Fitting an antibody to the helices of an AraC-type DNA-binding domain

A surface that mixes charges, amides and greasy side chains makes competing demands on a binder. Its hydrocarbon is best covered, yet any polar group cut off from water needs a new partner. That was the problem posed by this mostly helical site on an AraC-type transcriptional regulator from Pseudomonadota.

The target sequence: SNAGSQPKLTEAVSLMEANIEEPLSTDDIAYYVGVSRRQLERLFKQYLGTVPSKYYLELRLNRARQLLQQTSKSIVQIGLACGFSSGPHFSSTYRNHFNITPREERAQRAQPG

The starting antibody Fv: VH: QVQLVQSGAEVKKPGSSVKVSCKASGGSISDFLVSWVRQAPGQGLEWMGWIDPDDGNTNYAQKFQGRVIITADESSNTAYMELNSLKSEDTAVYYCAKVPLSNEYDDDPGLRQVFTIWGQGTMVTVSS VL: DIVLTQTPLSLPVSLGDQASISCRSSQSLLDILGYNNLHWYLQKPGQSPKLLIYKASNRFSGVPDRFSGSGSGTDFTLKISRVEAEDLGVYFCSQRTLLPPYTFGAGTKLELK

Predicted complex (target, then binder):
């Protein structure tokens, strides 16, 4: 059942998914979905266990991982496509989250089929 | 490090209510969500609901909506689950469980929304 | 509701055997952050459940390395490389995706032949 359904949370996550290259601020997301920033933060805490900005960063990093595994785009191009303003910042943030660098991630992938 | 200790076994008549307590130690109950899960004798596990003790907000499984009330008291570091209008099929062991939030176990974000620590369980027997 | 189907429901073993338990989900448990939201718990006789494996393949603190989890999407496996007496009990898979209800498999009883 959907007894615990949270349509405003669902809208916020969808908005993040649609805005990977140009990330929205937490205030903008709250505004667009029609809740206060505090209400948005409560929804993320209680249903996702984290804060909106951290969740959004993790979403963008997972998208970057998919691009590293599935494409031949440069590391710089992938960082930009996922909303990172600099290659070094992207690489350090990626490593902090996944415990490997983007270069190492790419080196581990299987040959394209 | 966090431990959850529950109140003792209860025997209840149909139509009555039961209130089970879950006291946290080794950490503040306000730093995590508390879920309640039950297990009928010889059966599997069934999620009942959760509470965020920090603000009192709750979420209940549809099956228990209208019969379950989950509360928390920060001053005693204790969560409670009350189940009303008891029936014989409510005979079960009732567990509380910790659900980590990002400000705890931040070294491993994979532990968010996982039942990491369970209370010892409280047997509730409903018999006429 | 997401249904989790465990097989087998009873698994007789001798100590030292390898054991393998399957959990199949009615829907994909892979989320947009890249986590497979499938977890394994062990309930020893007379005890509460204890977390073994979270997010498909990560061993929880204190869990011996003879336990390993694998799988993605809808099909997941828990393996015990060499069964010890302390491993006997009922194993449950569980899912906790974005929205309730959170569900469990029916359990697999690991017992001596």
């Amino acid at each position: 059942s959907n007894a615990g359904s949270q349509p405003k949370l669902t809208e916020a996550v969808s908005l993040m998914e649609a805005n990977i290259e140009e990330p929205l601020s937490t205030d903008d997301i709250a505004y667009y979905v029609g809740v206060s920033r505090r209400q948005l933060e409560r929804l993320f805490k209680q249903y996702l266990g984290t804060v909106p900005s951290k969740y959004y960063l993790e979403l963008r990093l997972n998208r970057a991982r998919q691009l590293l595994q599935q494409t031949s785009k440069s590391i710089v191009q992938i960082g930009l496509a996922c909303g990172f303003s600099s290659g070094p910042h992207f690489s350090s943030t990626y490593r902090n989250h996944f415990n490997i660098t983007p270069r190492e991630e790419r080196a581990q992938r299987a040959q394209p089929g | 490090q966090v431990q959850l200790v529950q109140s003792g076994a209860e025997v209840k008549k149909p139509g009555s209510s039961v209130k089970v307590s879950c006291k946290a130690s080794g950490g503040s109950i306000s730093d995590f969500l508390v879920s309640w899960v039950r297990q009928a004798p010889g059966q599997g596990l069934e999620w009942m609901g959760w509470i965020d003790p920090d603000d009192g907000n709750t979420n209940y499984a549809q099956k228990f909506q209208g019969r379950v009330i989950i509360t928390a008291d920060e001053s005693s570091n204790t969560a409670y689950m009350e189940l009303n209008s008891l029936k014989s099929e409510d005979t079960a062991v009732y567990y509380c469980a910790k659900v980590p939030l990002s400000n705890e176990y931040d070294d491993d974000p994979g532990l968010r929304q996982v039942f990491t620590i369970w209370g010892q369980g409280t047997m509730v027997t409903v018999s006429s | 509701d997401i249904v989790l189907t465990q097989t087998p429901l009873s698994l007789p073993v001798s100590l030292g055997d390898q054991a393998s338990i399957s959990c199949r989900s009615s829907q994909s448990l892979l989320d947009i952050l890249g986590y497979n939201n499938l977890h394994w718990y062990l309930q020893k006789p007379g005890q509460s459940p204890k977390l073994l494996i979270y997010k498909a393949s990560n061993r929880f603190s204190g869990v011996p390395d003879r336990f390993s989890g694998s799988g993605s999407g809808t099909d997941f496996t828990l393996k015990i490389s060499r069964v010890e007496a302390e491993d006997l009990g009922v194993y449950f898979c569980s899912q906790r995706t974005l929205l309730p209800p959170y569900t469990f498999g029916a359990g697999t009883k690991l017992e001596l032949k």

All structures and binding outcomes here were predicted, with no affinity measurements behind them. Residues are numbered sequentially along each chain, without an antibody numbering scheme, and those with no heavy-chain or light-chain label belong to the target.

At the outset, the heavy-chain CDR-H2 loop surrounded Lys45, Gln46 and Tyr47, while CDR-H3 crossed the turn at Gly49 and Thr50. The light-chain loops reached the region around Leu59 and the target's N-terminus. Each mutant was built on, and compared with, the best design so far, called the template.

The first mutant combined heavy-chain Leu33Phe/Gln113Ser with light-chain Pro101Trp, and the modelled interaction got much weaker. Heavy-chain Leu33 had rested on Gln46, and heavy-chain Gln113 had lain against Leu48 while hydrogen bonding to the Tyr47 backbone. Serine may be too short for that job, but the mutant could not be placed reliably, and either new aromatic ring could also have interfered.

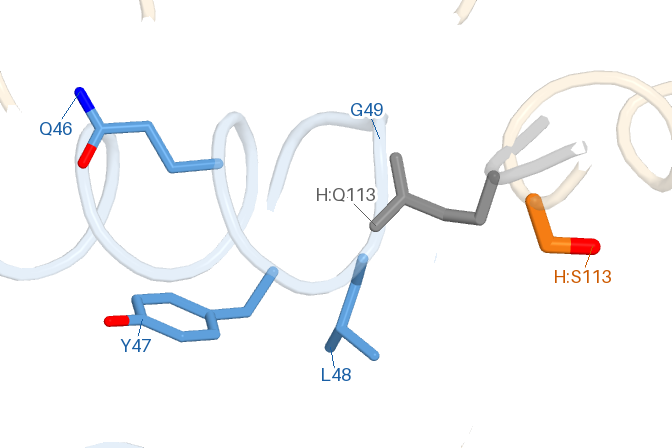
Heavy-chain Gln113Ser overlaid on the earlier pose near Tyr47 and Leu48, with the old side chain gray, the new one orange and target residues blue. Throughout, dashed lines are the polar contacts of just the one model drawn; only those that persist from model to model count as bonds in the text.

Heavy-chain Asp52Glu with light-chain Leu99Tyr also weakened the modelled interaction sharply. Heavy-chain Asp52 had both formed a salt bridge with Lys45 and hydrogen bonded to Gln46, an arrangement that an extra methylene might upset. Light-chain Leu99 had lain against Gly4 and Ser5. No dependable pose emerged to show what the replacements did.

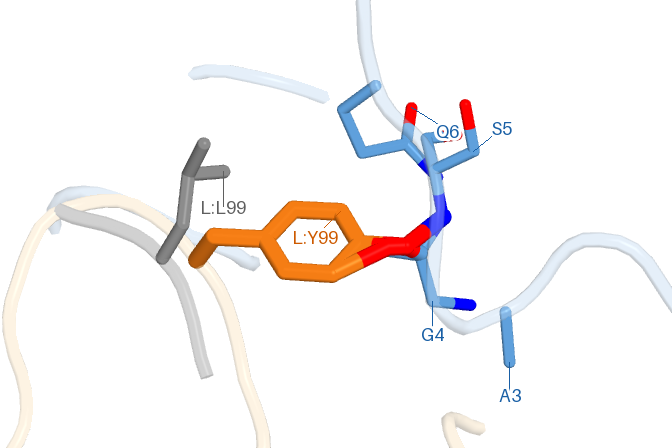
Light-chain Leu99Tyr beside target Ala3, Gly4, Ser5 and Gln6.

With heavy-chain Asp54Tyr/Arg112Asn, the modelled interaction was far weaker. Heavy-chain Asp54 had paired with Lys45, and heavy-chain Arg112 had stretched across Gly49 and Thr50 to pair with Glu58. The new pose was uncertain, but neither neutral replacement could supply a salt bridge.

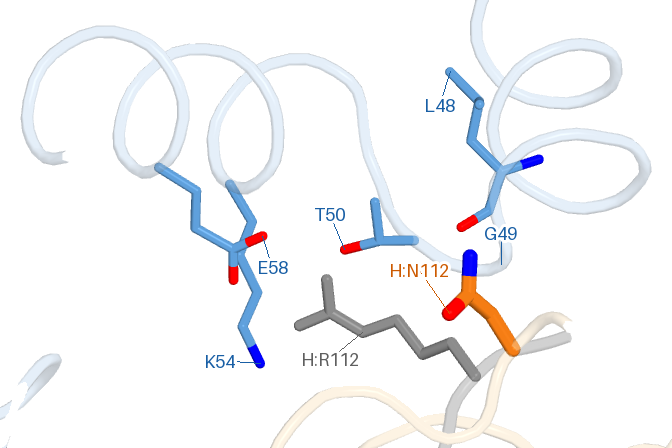
Heavy-chain Arg112Asn overlaid on the earlier pose near target Gly49, Thr50, Lys54 and Glu58.

Pairing heavy-chain Asp54Thr with light-chain Leu98Ile made the modelled interaction much weaker too. Threonine removed a charge facing Lys45, while isoleucine moved the branch point of a side chain that had fitted against Leu48. Without a trustworthy pose, both remained plausible causes.

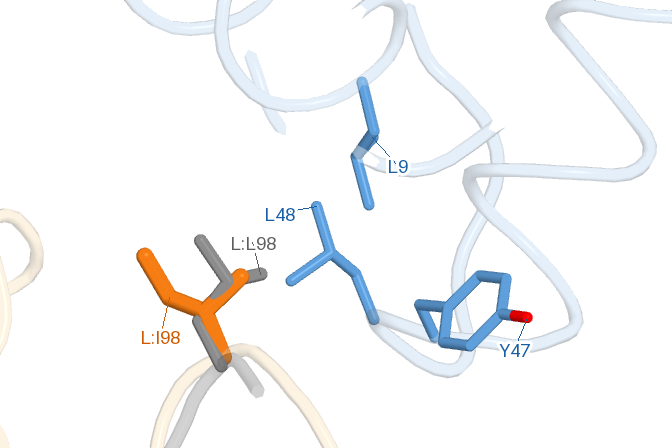
Light-chain Leu98Ile near target Leu9, Tyr47 and Leu48.

Heavy-chain Asp54Glu with light-chain Pro100Ile gave a stronger modelled interaction and became the template. Glutamate kept the Lys45 salt bridge, suggesting that this position tolerated extra length if the charge stayed. The isoleucine gave up proline's contact with Gly4, and heavy-chain Gln113 eased away from Leu48. Light-chain Leu99 now reached Gln6, Leu9 and Tyr47, so the loop may have settled better, though neither swap could be credited alone.

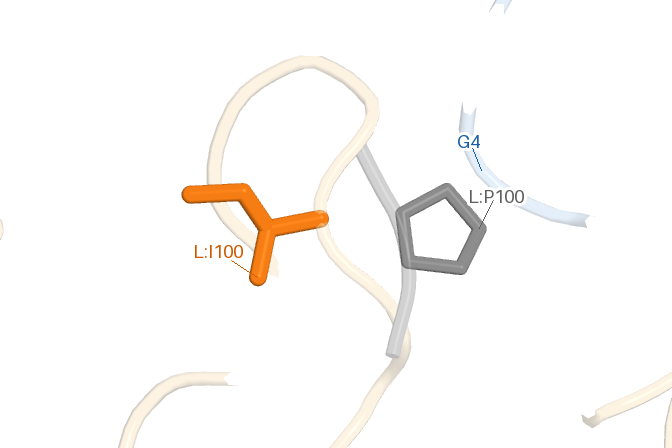
Light-chain Pro100Ile beside target Gly4.

On this template, heavy-chain Asp55Gly/Asp106Ser left the modelled interaction far weaker, with no convincing pose. Heavy-chain Asp55 had hydrogen bonded to Gln46, whereas heavy-chain Asp106 had only brushed Lys54. Glycine removed that bonding side chain and may have loosened CDR-H2 as well.

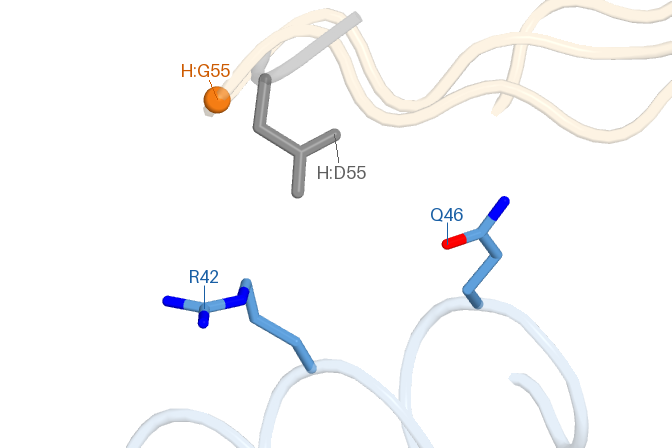
Heavy-chain Asp55Gly near target Arg42 and Gln46.

Heavy-chain Asn57Tyr/Ser102Leu with light-chain Leu99Gln produced a much weaker modelled interaction. The tyrosine lay against Gln46 and Tyr47 but lost asparagine's hydrogen bond to Gln46. Heavy-chain Leu102 kept the backbone-to-backbone bond with Gly49 but lacked serine's additional bond to it. Light-chain Gln99 merely grazed Ala3, leaving leucine's contacts behind. Added packing elsewhere on Tyr47 and Leu48 apparently did not compensate.

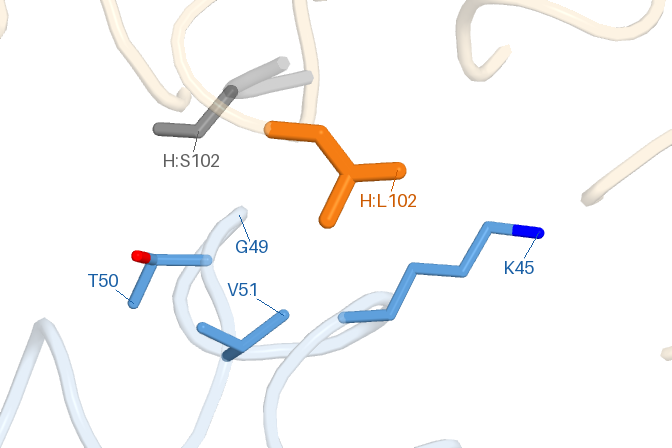
Heavy-chain Ser102Leu near target Lys45, Gly49, Thr50 and Val51.

The modelled interaction got much weaker with heavy-chain Asp106Asn/Arg112Ser, and the pose was again unresolved. Serine offered neither arginine's reach over Gly49 and Thr50 nor its charge for Glu58. That probably mattered more than neutralizing an aspartate at the fringe of the site.

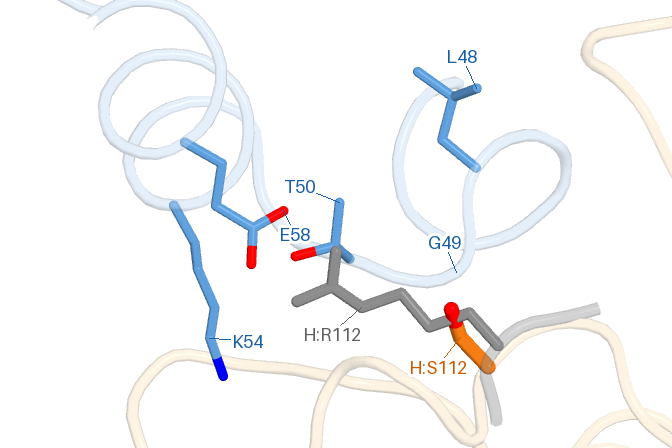
Heavy-chain Arg112Ser near target Gly49, Thr50, Lys54 and Glu58.

Heavy-chain Trp50Asn/Asp106Tyr with light-chain Ile32Thr weakened the modelled interaction. Heavy-chain Asn50 hydrogen bonded to Gln46 in place of tryptophan's broad cover of Gln46 and Tyr47, but heavy-chain Asp52 and Asp55 lost their own bonds to Gln46. The tyrosine found no steady partner. Light-chain Thr32 kept its backbone bond to Asn62 yet no longer lay against Glu17 and Leu59, so both chains gave up nonpolar contact.

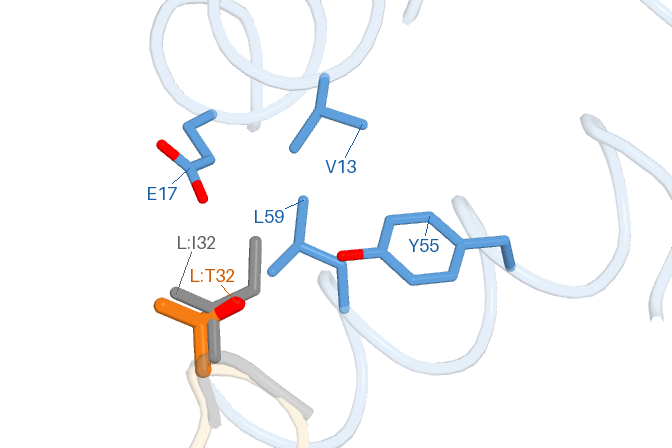
Light-chain Ile32Thr near target Val13, Glu17, Tyr55 and Leu59.

For heavy-chain Pro109Thr with light-chain Tyr35Asp, the modelled interaction was far weaker and no reliable pose was found. The proline had only skimmed Glu58, and the tyrosine His97, so direct contacts did not explain the loss. Either residue may have been supporting the shape of its loop.

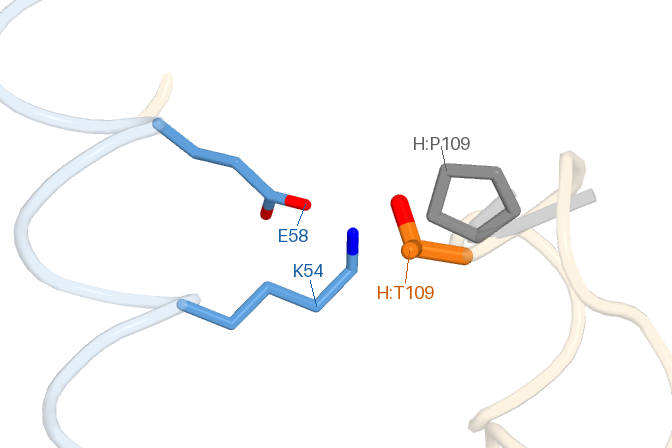
Heavy-chain Pro109Thr overlaid on the earlier pose near target Lys54 and Glu58.

Heavy-chain Arg112Tyr with light-chain Leu33Glu/Leu99Phe greatly weakened the modelled interaction. Glu58 lost its arginine partner, and an acid replaced the light-chain leucine that had nestled against Tyr55, Glu58 and Leu59. Charge repulsion was a reasonable suspect, although the pose was too uncertain to confirm it or to judge the phenylalanine.

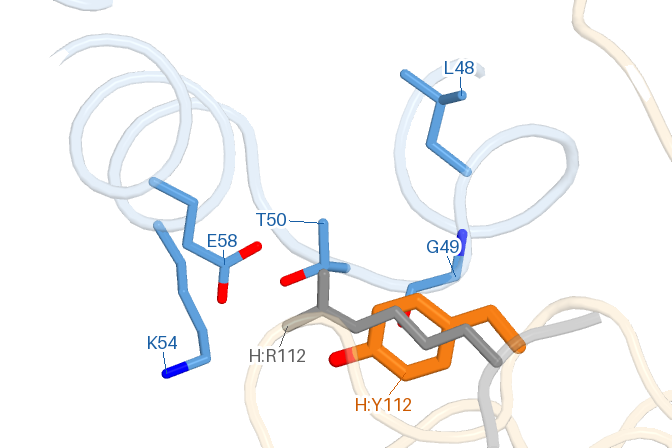
Heavy-chain Arg112Tyr overlaid on the earlier pose near target Gly49, Thr50, Lys54 and Glu58.

Heavy-chain Asn57Gly/Asn103Ser with light-chain Ile32Leu left the modelled interaction about the same, and the template was kept. Leucine reproduced isoleucine's contacts with Glu17, Leu59 and Asn62, while heavy-chain position 103 had no steady partner before or after. Glycine gave up asparagine's hydrogen bond to Gln46, suggesting that this bond was dispensable, at least in this combination.

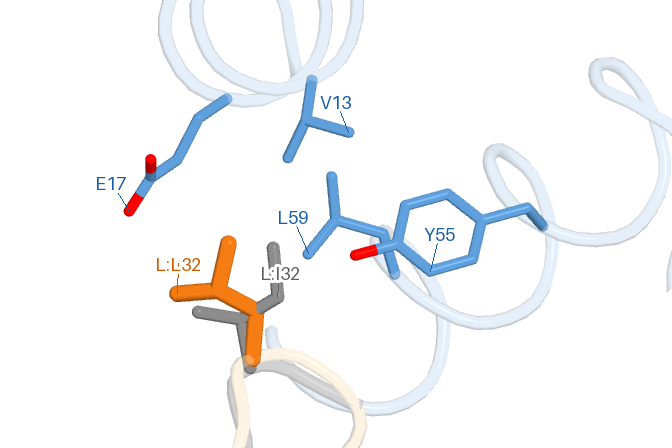
Light-chain Ile32Leu near target Val13, Glu17, Tyr55 and Leu59.

Combining heavy-chain Asn59Thr with light-chain Ile32Val made the modelled interaction much weaker. Valine preserved isoleucine's contacts, but threonine lost asparagine's hydrogen bonds to Tyr47 and the Ala3 backbone, making it the likelier cause. Nearby, heavy-chain Trp50 came away from Tyr47, and heavy-chain Leu33 and Asp52 loosened their hold on Gln46.

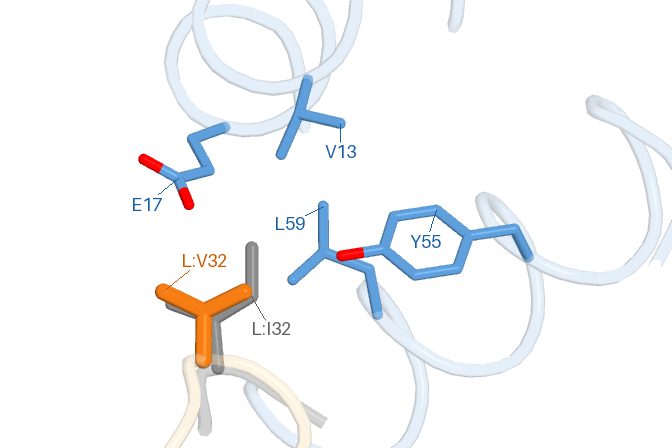
Light-chain Ile32Val near target Val13, Glu17, Tyr55 and Leu59.

With heavy-chain Gln113Leu and light-chain Ile32Leu, the modelled interaction got stronger, and both swaps entered the template. Heavy-chain Leu113 settled against Leu48 and Gly49, which glutamine had by then only grazed, and a nonpolar side chain plausibly suited that patch better. Light-chain Leu32 kept its predecessor's contacts. Heavy-chain Leu33, Trp50 and Asp52 lost the same contacts as in the previous mutant, so those losses alone did not dictate the outcome.

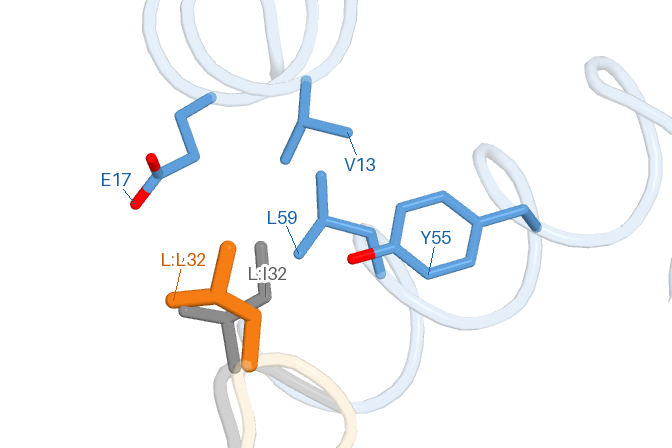
Light-chain Ile32Leu beside target Glu17 and Leu59, with Val13 and Tyr55 also drawn.

Heavy-chain Leu101Met with light-chain Leu32Asn yielded a far weaker modelled interaction. Methionine lay against Lys45 and Gly49 just as leucine had. Asparagine gained a hydrogen bond to Glu17 but no longer covered Leu59. As with threonine earlier, a polar group seemed a poor exchange for hydrocarbon at this position.

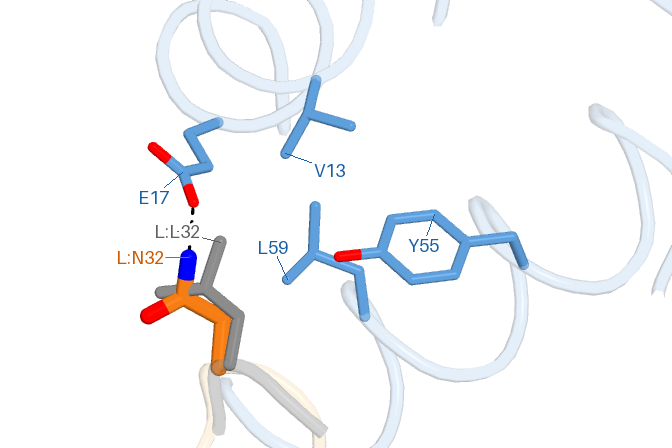
Light-chain Leu32Asn near target Val13, Glu17, Tyr55 and Leu59.

Light-chain Leu32Phe/Leu99Ser made the modelled interaction much weaker. Phenylalanine kept leucine's contacts and added Val13, whereas serine let go of Gln6 and Tyr47 and only brushed Asn2 and Ser5. The lost packing may have outweighed the gain, or the ring may have been too bulky.

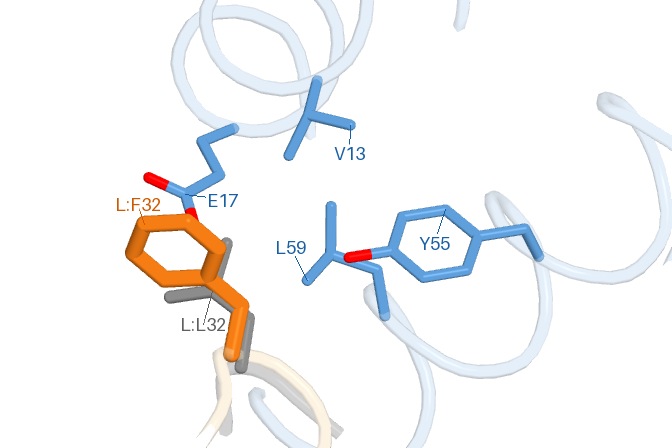
Light-chain Leu32Phe near target Val13, Glu17, Tyr55 and Leu59.

Heavy-chain Ser102Asp/Tyr105Gly with light-chain Pro101Glu strengthened the modelled interaction, and all were kept. Aspartate retained serine's hydrogen bonds to Gly49 and Thr50 and added a salt bridge to Lys54, perhaps also offsetting that lysine's closeness to heavy-chain Arg112. The glycine had no steady contact, and the glutamate only skimmed Ala3 and Tyr47. Heavy-chain Leu33, Trp50 and Asp52 regained their lost contacts, while light-chain Leu99 left Gln6 and Tyr47. The salt bridge was the most evident explanation, but it was not tested alone.

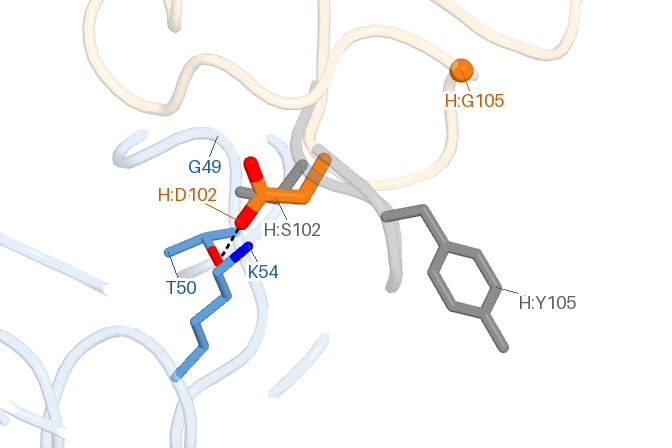
Heavy-chain Ser102Asp/Tyr105Gly with target Gly49, Thr50 and Lys54.

That mutant was the best overall, with a confidently predicted pose and a far stronger modelled interaction than the starting antibody. It carried heavy-chain Asp54Glu/Ser102Asp/Tyr105Gly/Gln113Leu and light-chain Ile32Leu/Pro100Ile/Pro101Glu.

Its sequence: VH: QVQLVQSGAEVKKPGSSVKVSCKASGGSISDFLVSWVRQAPGQGLEWMGWIDPEDGNTNYAQKFQGRVIITADESSNTAYMELNSLKSEDTAVYYCAKVPLDNEGDDDPGLRLVFTIWGQGTMVTVSS VL: DIVLTQTPLSLPVSLGDQASISCRSSQSLLDLLGYNNLHWYLQKPGQSPKLLIYKASNRFSGVPDRFSGSGSGTDFTLKISRVEAEDLGVYFCSQRTLLIEYTFGAGTKLELK

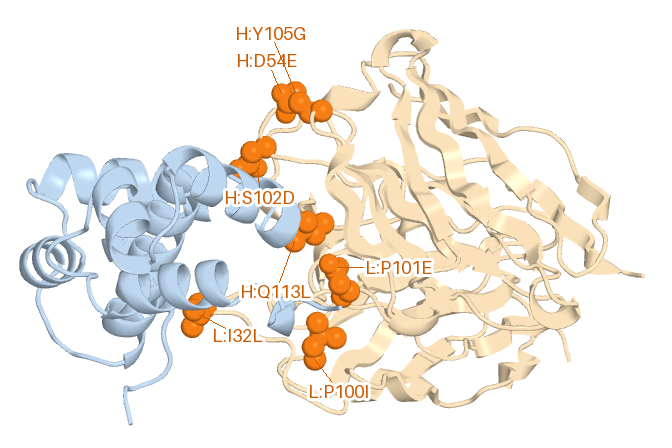
The whole final complex, with the target pale blue, the binder pale orange and side chains that differ from the start as orange spheres.

Because the swaps always came in groups, the lessons for single positions remained inferences. The predictions favored matched charges: acids at heavy-chain 52 and 54 for Lys45, aspartate at heavy-chain 102 for Lys54, and arginine at heavy-chain 112 for Glu58. Around Gln46 and Tyr47, they favored the broad ring of heavy-chain Trp50 alongside hydrogen bonding from heavy-chain Asp52 and Asp55. They also favored leucines over the nonpolar patches, with heavy-chain 113 and light-chain 98 on Leu48, light-chain 32 and 33 on Leu59, and heavy-chain 101 along Lys45 and Gly49.

The changes to avoid, by these predictions, were removing the charge at heavy-chain 54 or 112, shortening heavy-chain Asn59, and putting polar side chains at light-chain 32, 33 or 99. New aromatic rings appeared only in mutants with weaker modelled interactions. The designs predicted to bind best kept their salt bridges and covered the neighboring hydrocarbon with medium-sized aliphatic side chains.